User: The target is an AlpA family phage regulatory protein from Vibrio.

Target sequence: MKLITLLQVKNLTGLSKTSIYKLMRNGCFPLNIKVGSRSSRWVENEVIEWSRIERLLSNFPEITSTQKRVNWGSVKRVFIS

Starting nanobody, numbered sequentially along the chain: QVQLVESGGGLVQAGGSLRLSCAASESTFSTYAMGWFRQAPGPEREFVATIASSGSFTYYRNSVKGRFTISRDNAKNTVYLQMNNMKPEDTAVYYCAAFEFIPDSLDVKYIYWGQGTQVTVSS

The two are predicted to dock like this:
């Protein structure tokens, strides 16, 4: 499991910080993981998967992203050594 | 090369429900994002719903949001479309799709299509 910073998420997705957190609040983006008391990380593969689907869907008008809230902390994560 | 077989189509009255299934032939199913598309007479094939390979993200066409639910069972190599409160405008051939992405890229390499299953909603 590779963890990435907000800057890396922004570079990968092209999204602003504001957009990332708005999407997270709406259940439409992978939730971050707290590292220590003040650091946030995202699982890289989750962000890649999200980005792939968003690019795919950009070719289809009238899409509404409806993701039922999933506890991302309970989603099985691949351990990466 | 994945092969996809849809089932569960048929005739249903308006307001009714129907569940489509799409079985995949390969153990690599869990690596594909999956989708449902539909084609009514005349118009081009239109997007209905998609689900991420992990099952953690779902996306819907606006006109089906709240009525349709896409889900997947990676142990059974199967994706589902539960269609509730169906309307005559939902009448179409429904196609299952699997998306293969280019390695280290956000771009789709190939889209695998099923043969389609007819869904007809009578008023």
């Amino acid at each position: 499991m590779k963890l990435i910073t907000l800057l890396q998420v922004k570079n990968l997705t092209g999204l602003s910080k504001t957009s990332i957190y708005k999407l997270m609040r709406n259940g439409c983006f992978p939730l971050n993981i707290k590292v220590g008391s003040r650091s946030s990380r995202w699982v890289e593969n989750e962000v890649i998967e999200w980005s792939r689907i968003e690019r795919l869907l950009s070719n289809f008008p009238e899409i509404t992203s409806t993701q039922k809230r999933v506890n991302w902390g309970s989603v099985k994560r691949v351990f990466i050594s | 090369q994945v092969q996809l077989v849809e089932s569960g189509g048929g005739l249903v009255q308006a307001g009714g429900s129907l569940r489509l299934s799409c079985a995949a032939s390969e153990s690599t199913f869990s690596t594909y994002a999956m989708g449902w598309f539909r084609q009514a007479p005349g118009p081009e094939r239109e997007f209905v719903a998609t689900i991420a390979s992990s099952g953690s993200f779902t996306y819907y066409r606006n006109s089906v949001k709240g009525r349709f639910t896409i889900s997947r069972d990676n142990a059974k190599n199967t994706v589902y479309l539960q269609m509730n409160n169906m309307k005559p405008e939902d009448t179409a051939v429904y196609y299952c799709a699997a998306f293969e992405f280019i390695p280290d890229s956000l771009d789709v390499k190939y889209i695998y299509w099923g043969q389609g299953t007819q869904v007809t909603v009578s008023s």

Reply: All structures and binding effects discussed here are model predictions, and none should be taken as an experimental result.

User: The first candidate is L106D, in CDR3. The binder's Leu106 rests against the target's Ser51, Arg52 and Arg55. What does aspartate do there?

Reply: The predicted effect is neutral, so the starting design remains the incumbent. Asp106 touches the same residues but forms no salt bridge with either arginine. The pose shifts, bringing binder Ala33, Phe57 and Thr58 to target Ile53, Cys28 and Gly27, respectively, while binder Ala52 leaves target Glu49. Placing an acid near positive charges is apparently not enough.

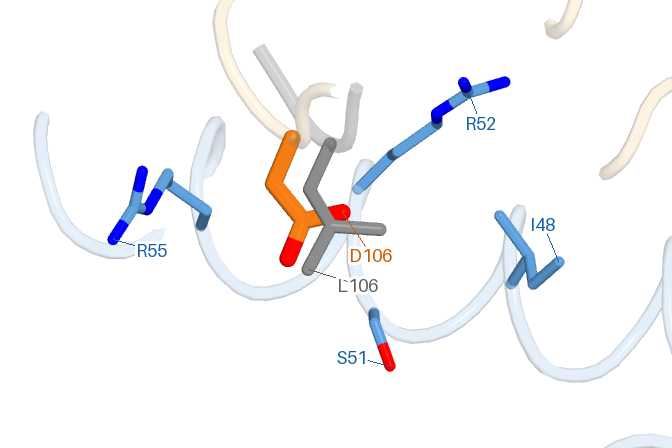
L106D beside target Ser51, Arg52 and Arg55, with the old side chain in gray, the new one in orange and target residues in blue. In every panel, a dashed line is a polar contact in that particular model; a bond that most other predictions lack is treated as absent in the text.

User: Next door, Ser105 makes a backbone hydrogen bond to the target's Arg52. How does S105P fare?

Reply: It is expected to hurt, and serine stays. Pro105 has no steady target contact, although binder Phe101 picks up target Leu56 in the altered pose. Proline restricts the backbone and lacks an amide hydrogen, so it probably disturbs the loop shape that supports the bond to Arg52.

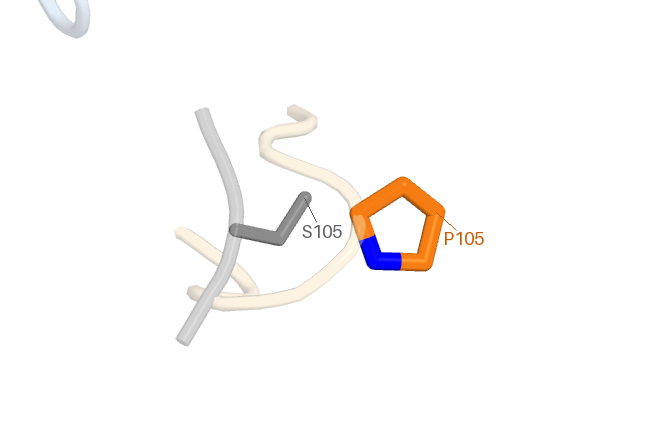
S105P, with no target residue near enough to be drawn.

User: In CDR2, Thr58 has no lasting contact with the target. What about T58D?

Reply: The candidate ranks level with the incumbent and is not kept. Asp58 finds no steady partner either, so the added charge seems to have little to act on.

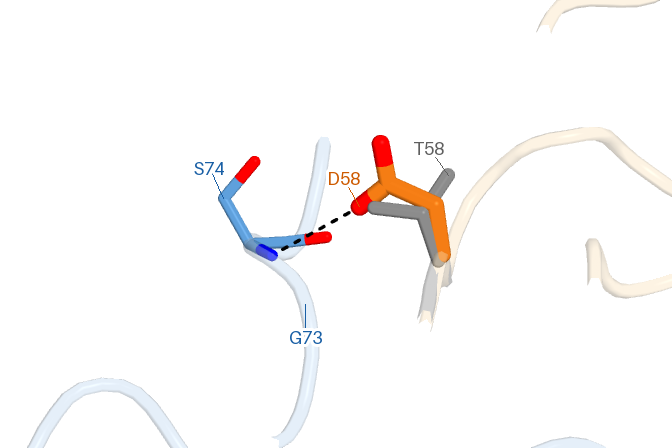
T58D with target Gly73 and Ser74.

User: Ser56, also in CDR2, only grazes the target's Glu49. What happens with S56Y?

Reply: Predicted binding is essentially unchanged, and the incumbent stands. The pose moves, and Tyr56 brushes target Val70, Val75, Lys76 and Val78. The ring never settles firmly against them, which may be why its extra surface earns nothing.

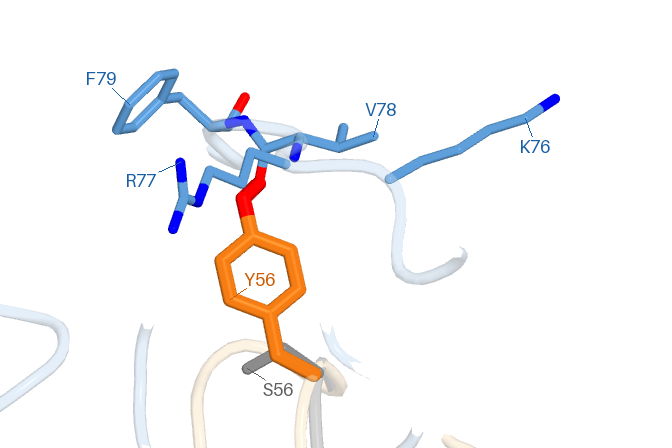
S56Y with target Lys76, Arg77, Val78 and Phe79.

User: S54D/T58I changes CDR2 in two places. Ser54 hydrogen-bonds to the target's Glu49, while Thr58 has no steady partner. What is the result?

Reply: The pair is predicted to weaken binding and is dropped. The hydrogen bond disappears, Asp54 just reaches target Asn45, and Ile58 skims target Val75 and Lys76. Binder Val108 gains contact with target Leu56 as the pose shifts. An aspartate near Glu49 could be repelled, but neither substitution is tested alone, so the blame cannot be assigned.

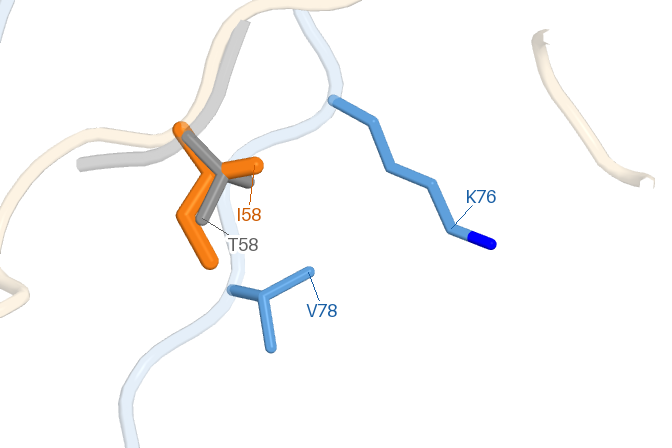
The T58I substitution of this pair, with target Lys76 and Val78.

User: And S54M by itself, replacing that same serine bonded to Glu49?

Reply: It makes no clear difference to the ranking, so Ser54 stays. Met54 gives up the bond and lies against target Ile80, and in the new pose binder Lys65 hydrogen-bonds to target Asn71. Either the serine's bond is worth little or the new contacts offset its loss.

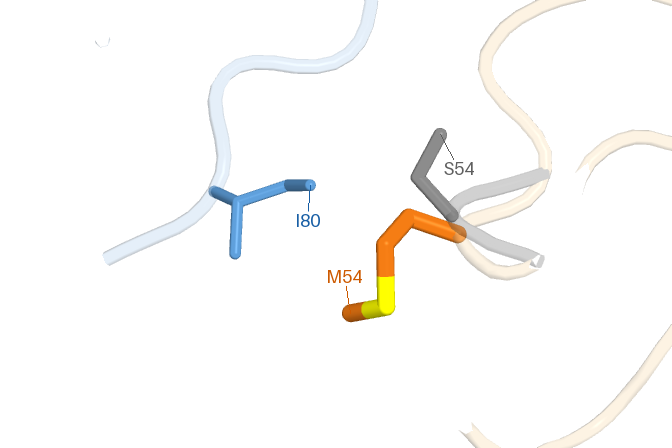
S54M with target Ile80.

User: The binder's Ser53, in CDR2, holds target Glu49 through both backbone and side-chain hydrogen bonds. What does S53R do?

Reply: This substitution is expected to help, and the candidate becomes the incumbent. Arg53 keeps the backbone bond, lies along Glu49 and forms a salt bridge with it. The pose adjusts: binder Ala33 meets target Ile53, binder Phe57 reaches target Cys28, and binder Thr58 makes a backbone-to-backbone bond with target Gly27, while binder Ala52 loses Glu49. Those same side effects accompany L106D without any benefit, which points to arginine's pairing with the helix glutamate as the likely source of the gain.

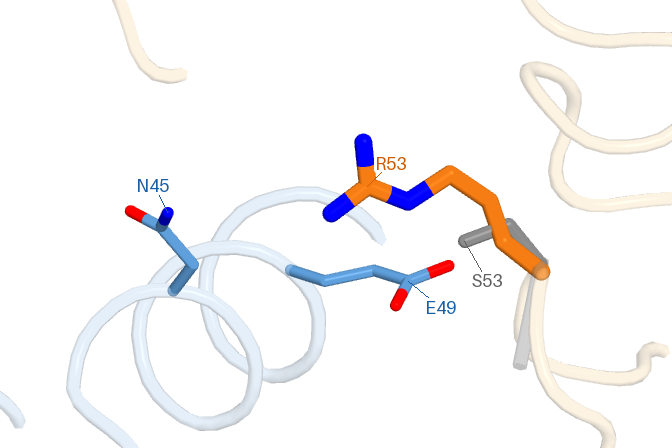
S53R with target Asn45 and Glu49.

User: The binder's Phe57, in CDR2, now nestles against target Cys28, Phe29, Pro30, Glu49, Trp50 and Ile53. How about F57R?

Reply: The predicted effect is strongly negative, so phenylalanine stays. Arg57 forms a salt bridge with target Glu46 and touches target Trp72, but abandons the original patch. The Ala33 and Thr58 contacts just gained also go, as does the packing of Arg53 on Glu49. A new charge pair seems a poor exchange for a ring seated between a loop and a helix on a largely nonpolar surface.

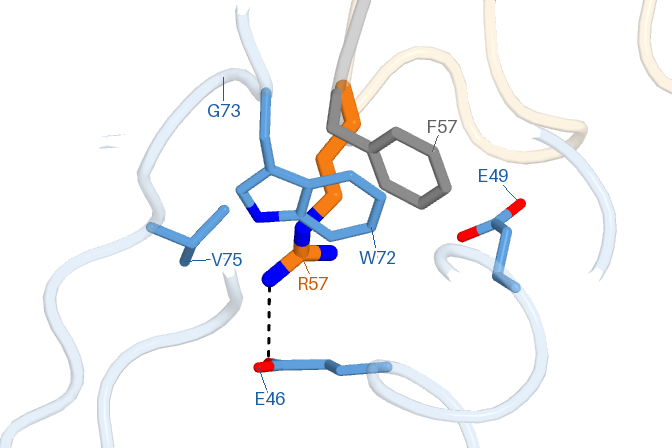
F57R with target Glu46, Glu49 and Trp72.

User: Back in CDR3, Val108 leans on the target's Leu56. Does V108I change anything?

Reply: By the score it is a tie, and valine is retained. Ile108 leans on the same leucine despite some movement of the pose. Either branched nonpolar side chain appears adequate.

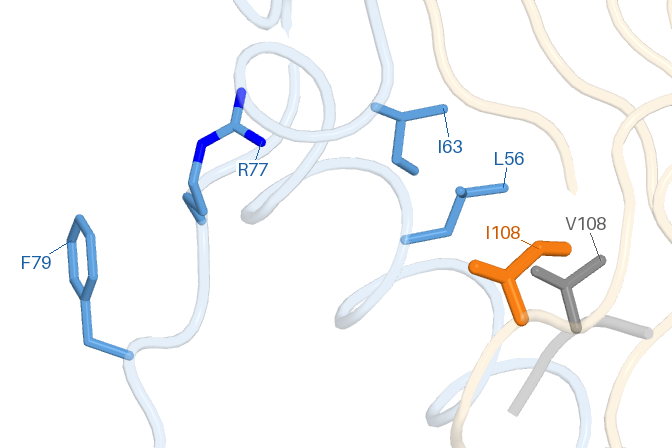
V108I with target Leu56, Ile63, Arg77 and Phe79.

User: In the incumbent, binder Ser56 lightly touches target Phe29 and Glu46. What comes of S56Q?

Reply: It ranks far lower and is discarded. Gln56 only brushes target Glu46, Val75, Lys76 and Val78, but its neighbours are rearranged. Binder Arg53 loses its backbone bond and packing with Glu49 and comes close to the like-charged target Arg52, while binder Ala33 leaves target Ile53. Binder Ser54 bonds to Glu49 and binder Phe57 touches Glu46, evidently without making up the loss. The cost probably comes from unseating Arg53.

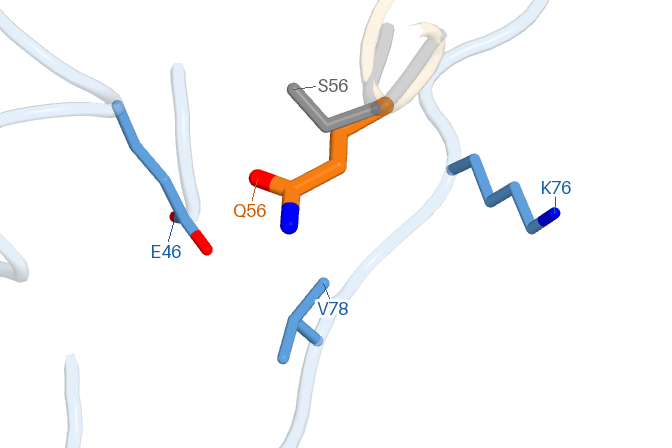
S56Q with target Glu46, Lys76 and Val78.

User: What about S56T, at that same serine near Phe29 and Glu46?

Reply: Threonine is inferior by the score, so Ser56 remains. The pose shifts and Thr56 keeps only a faint touch on target Glu46. The contacts do not explain the drop. Bulk alone is a doubtful reason, since tyrosine is tolerated in the starting design, though the position may be more sensitive once Arg53 is present.

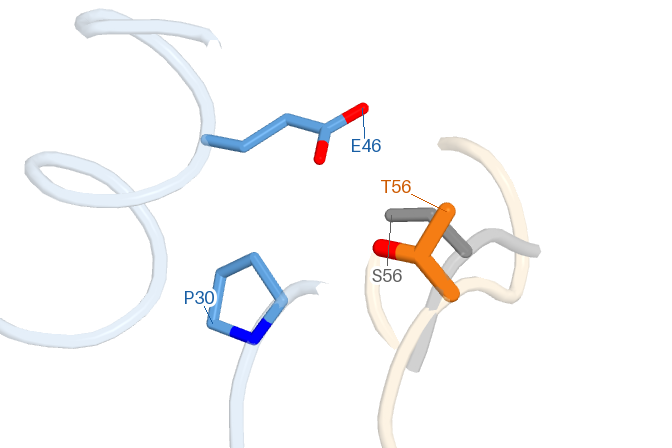
S56T with target Pro30 and Glu46.

User: F57L puts an aliphatic side chain where the binder's ring contacts target Cys28, Phe29, Pro30, Glu49, Trp50 and Ile53. How does it compare?

Reply: It is predicted to weaken binding greatly, and the incumbent holds. Leu57 touches target Pro30, Glu46, Glu49 and Trp50 but misses Cys28, Phe29 and Ile53. As with F57R, the Ala33 and Thr58 contacts and the Arg53 packing vanish. Binder Phe37, Glu44 and Ala52 gain contacts with target Ile63, Glu62 and Glu49, respectively. Being nonpolar seems insufficient here: the broad, flat ring probably positions CDR2 as a whole.

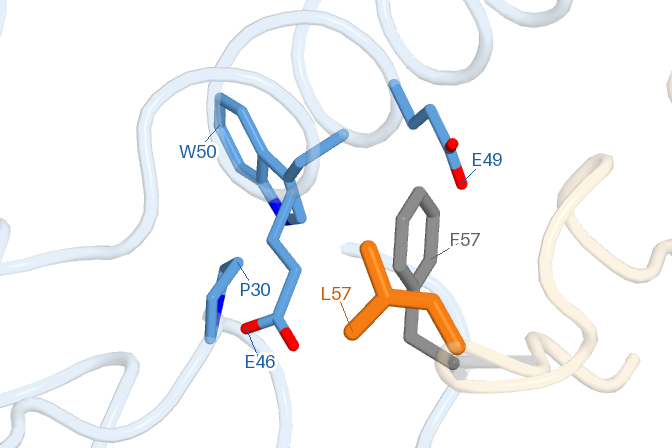
F57L with target Pro30, Glu46, Glu49 and Trp50.

User: The binder's Tyr59, in CDR2, sits against target Cys28, Trp50, Ile53 and Leu57 and hydrogen-bonds to Trp50 and Glu54. What does Y59F do?

Reply: The candidate ranks higher and takes over as incumbent, carrying S53R/Y59F. Phe59 loses the hydrogen bonds and the Cys28 contact, but fits against target Trp50, Ile53, Glu54 and Leu57. The shifted pose also brings binder Thr50 onto target Ile53 and Leu57. Without its hydroxyl, the ring may sit better on this mostly hydrophobic helix face. Hydrogen bonds at an interface do not always repay the cost of stripping water from a polar group.

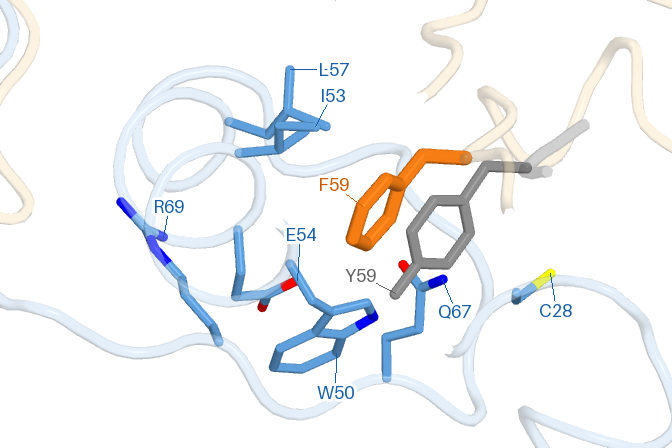
Y59F with target Cys28, Trp50, Ile53, Glu54 and Leu57.

User: Asp104 in CDR3 makes only glancing contact with the target's Arg52. What about D104G?

Reply: It is expected neither to help nor to hurt, and is not adopted. The pose moves, but Gly104 has the same marginal contact. The aspartate forms no salt bridge there, so its side chain probably contributes little.

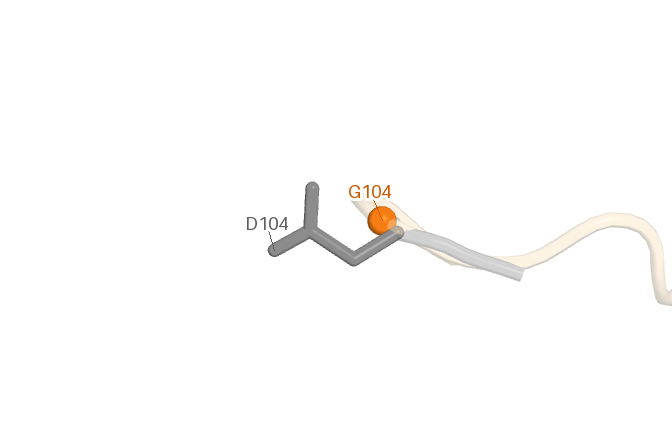
D104G, with no target residue within drawing range.

User: Phe101, in CDR3, presses on target Arg52 and Leu56. How does F101Y turn out?

Reply: The predicted effect is negative, so Phe101 is kept. In the shifted pose, Tyr101 retains Arg52 but loses Leu56. The hydroxyl may be hard to accommodate, drawing the ring away from the leucine.

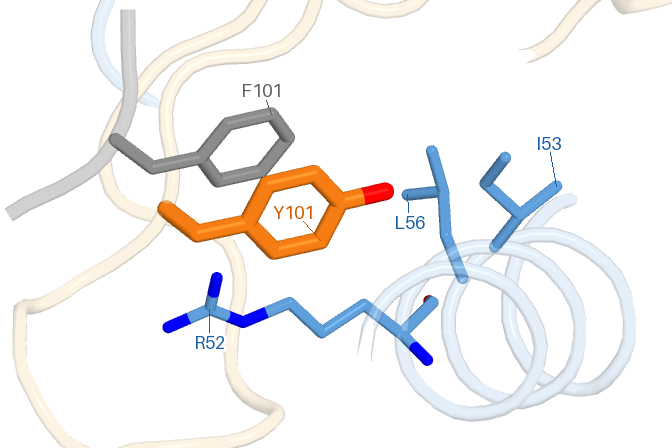
F101Y with target Arg52, Ile53 and Leu56.

User: F99Y/Y110R alters two CDR3 residues. Phe99 contacts the target's Leu56, and Tyr110 has no stable target contact. What is the verdict?

Reply: The pair is predicted to strengthen binding, and both substitutions join the incumbent. Tyr99 still contacts Leu56, and Arg110 has no steady partner. The pose shifts, separating binder Thr50 from target Leu57 and binder Phe57 from target Ile53. These contacts offer no explanation for the gain, and neither substitution can be credited individually.

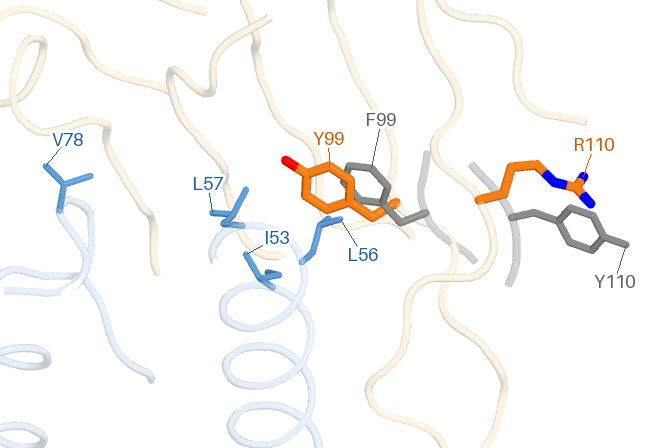
F99Y/Y110R with target Ile53, Leu56, Leu57 and Val78.

User: The binder's Arg53 engages target Glu49 through a backbone bond, packing and a salt bridge. What happens with R53F?

Reply: It is far inferior by the score, and arginine stays. The pose shifts, and Phe53 preserves the backbone bond and packing but cannot form the salt bridge. Together with S53R, this suggests that the positive charge matters more than simply filling the space.

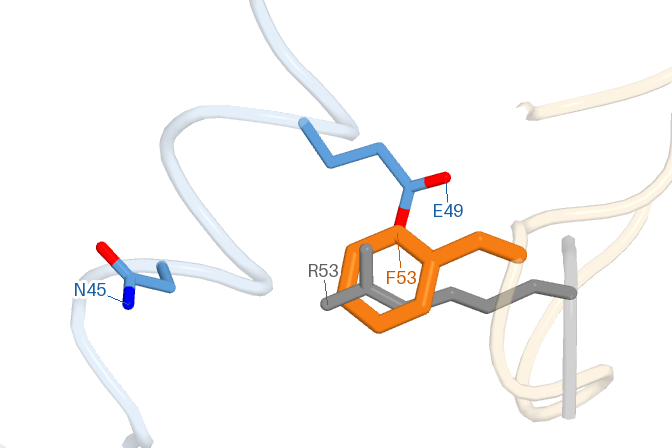
R53F with target Asn45 and Glu49.

User: Binder Ser54 now has just a slight touch on target Glu46. How does S54R do?

Reply: The ranking barely moves, so the incumbent is unchanged. Arg54 also only grazes Glu46, with no salt bridge. As the pose adjusts, binder Ser56 hydrogen-bonds to Glu46 and binder Phe57 regains target Ile53, for no net predicted benefit. An added charge seems to need a well-placed partner.

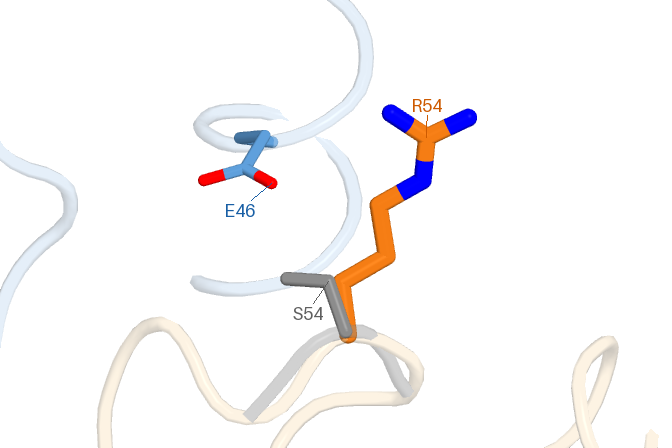
S54R with target Glu46.

User: Which design is best overall?

Reply: The one carrying S53R/Y59F/F99Y/Y110R. It ranks far higher than the starting nanobody, and its interface is predicted with confidence.

Its sequence is: QVQLVESGGGLVQAGGSLRLSCAASESTFSTYAMGWFRQAPGPEREFVATIARSGSFTFYRNSVKGRFTISRDNAKNTVYLQMNNMKPEDTAVYYCAAYEFIPDSLDVKRIYWGQGTQVTVSS

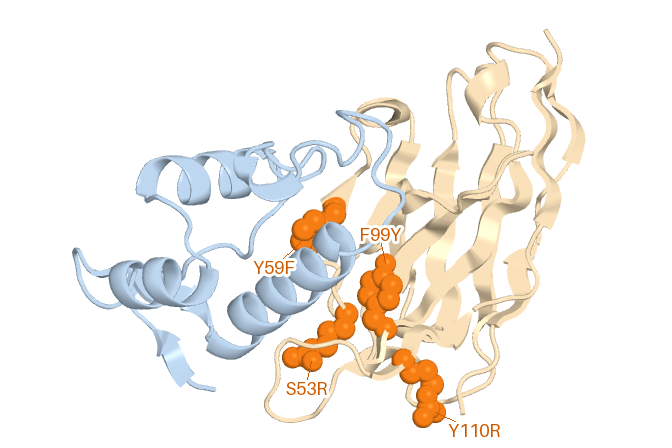
The final complex, with the target in pale blue, the binder in pale orange and the side chains that differ from the start as orange spheres.

User: What does this target want from a binder?

Reply: The predictions favor a binder that covers the helix face from target Glu49 to Leu57 and the adjacent loop from Gly27 to Pro30. In CDR2, they favor arginine at 53 to pair with target Glu49, phenylalanine at 57 to span the loop and target Trp50, and phenylalanine over tyrosine at 59, against target Trp50, Ile53 and Leu57. The backbone of binder Thr58 bonds to target Gly27.

In CDR3, the favored design has Phe101 across target Arg52, Ile53 and Leu56, with Tyr99, Val108 and Ile111 also meeting that leucine. Tyr99 is supported only in combination with Arg110. The backbones of binder Ile102 and Ser105 bond to target Arg52, and binder Asp107 pairs with target Arg55. Framework residues Phe37 and Trp113 cover target Phe60, and Phe47 meets target Leu57, although these and Asp107 are never varied.

Binder positions 54, 104, 106 and 108 accept the single substitutions tried, with no predicted gain. The predictions argue against losing the ring at binder position 57 or the positive charge at 53, and against proline at 105, tyrosine at 101 and the S54D/T58I pair. With Arg53 in place, they also favor serine at 56 over glutamine or threonine, even though it scarcely touches the target.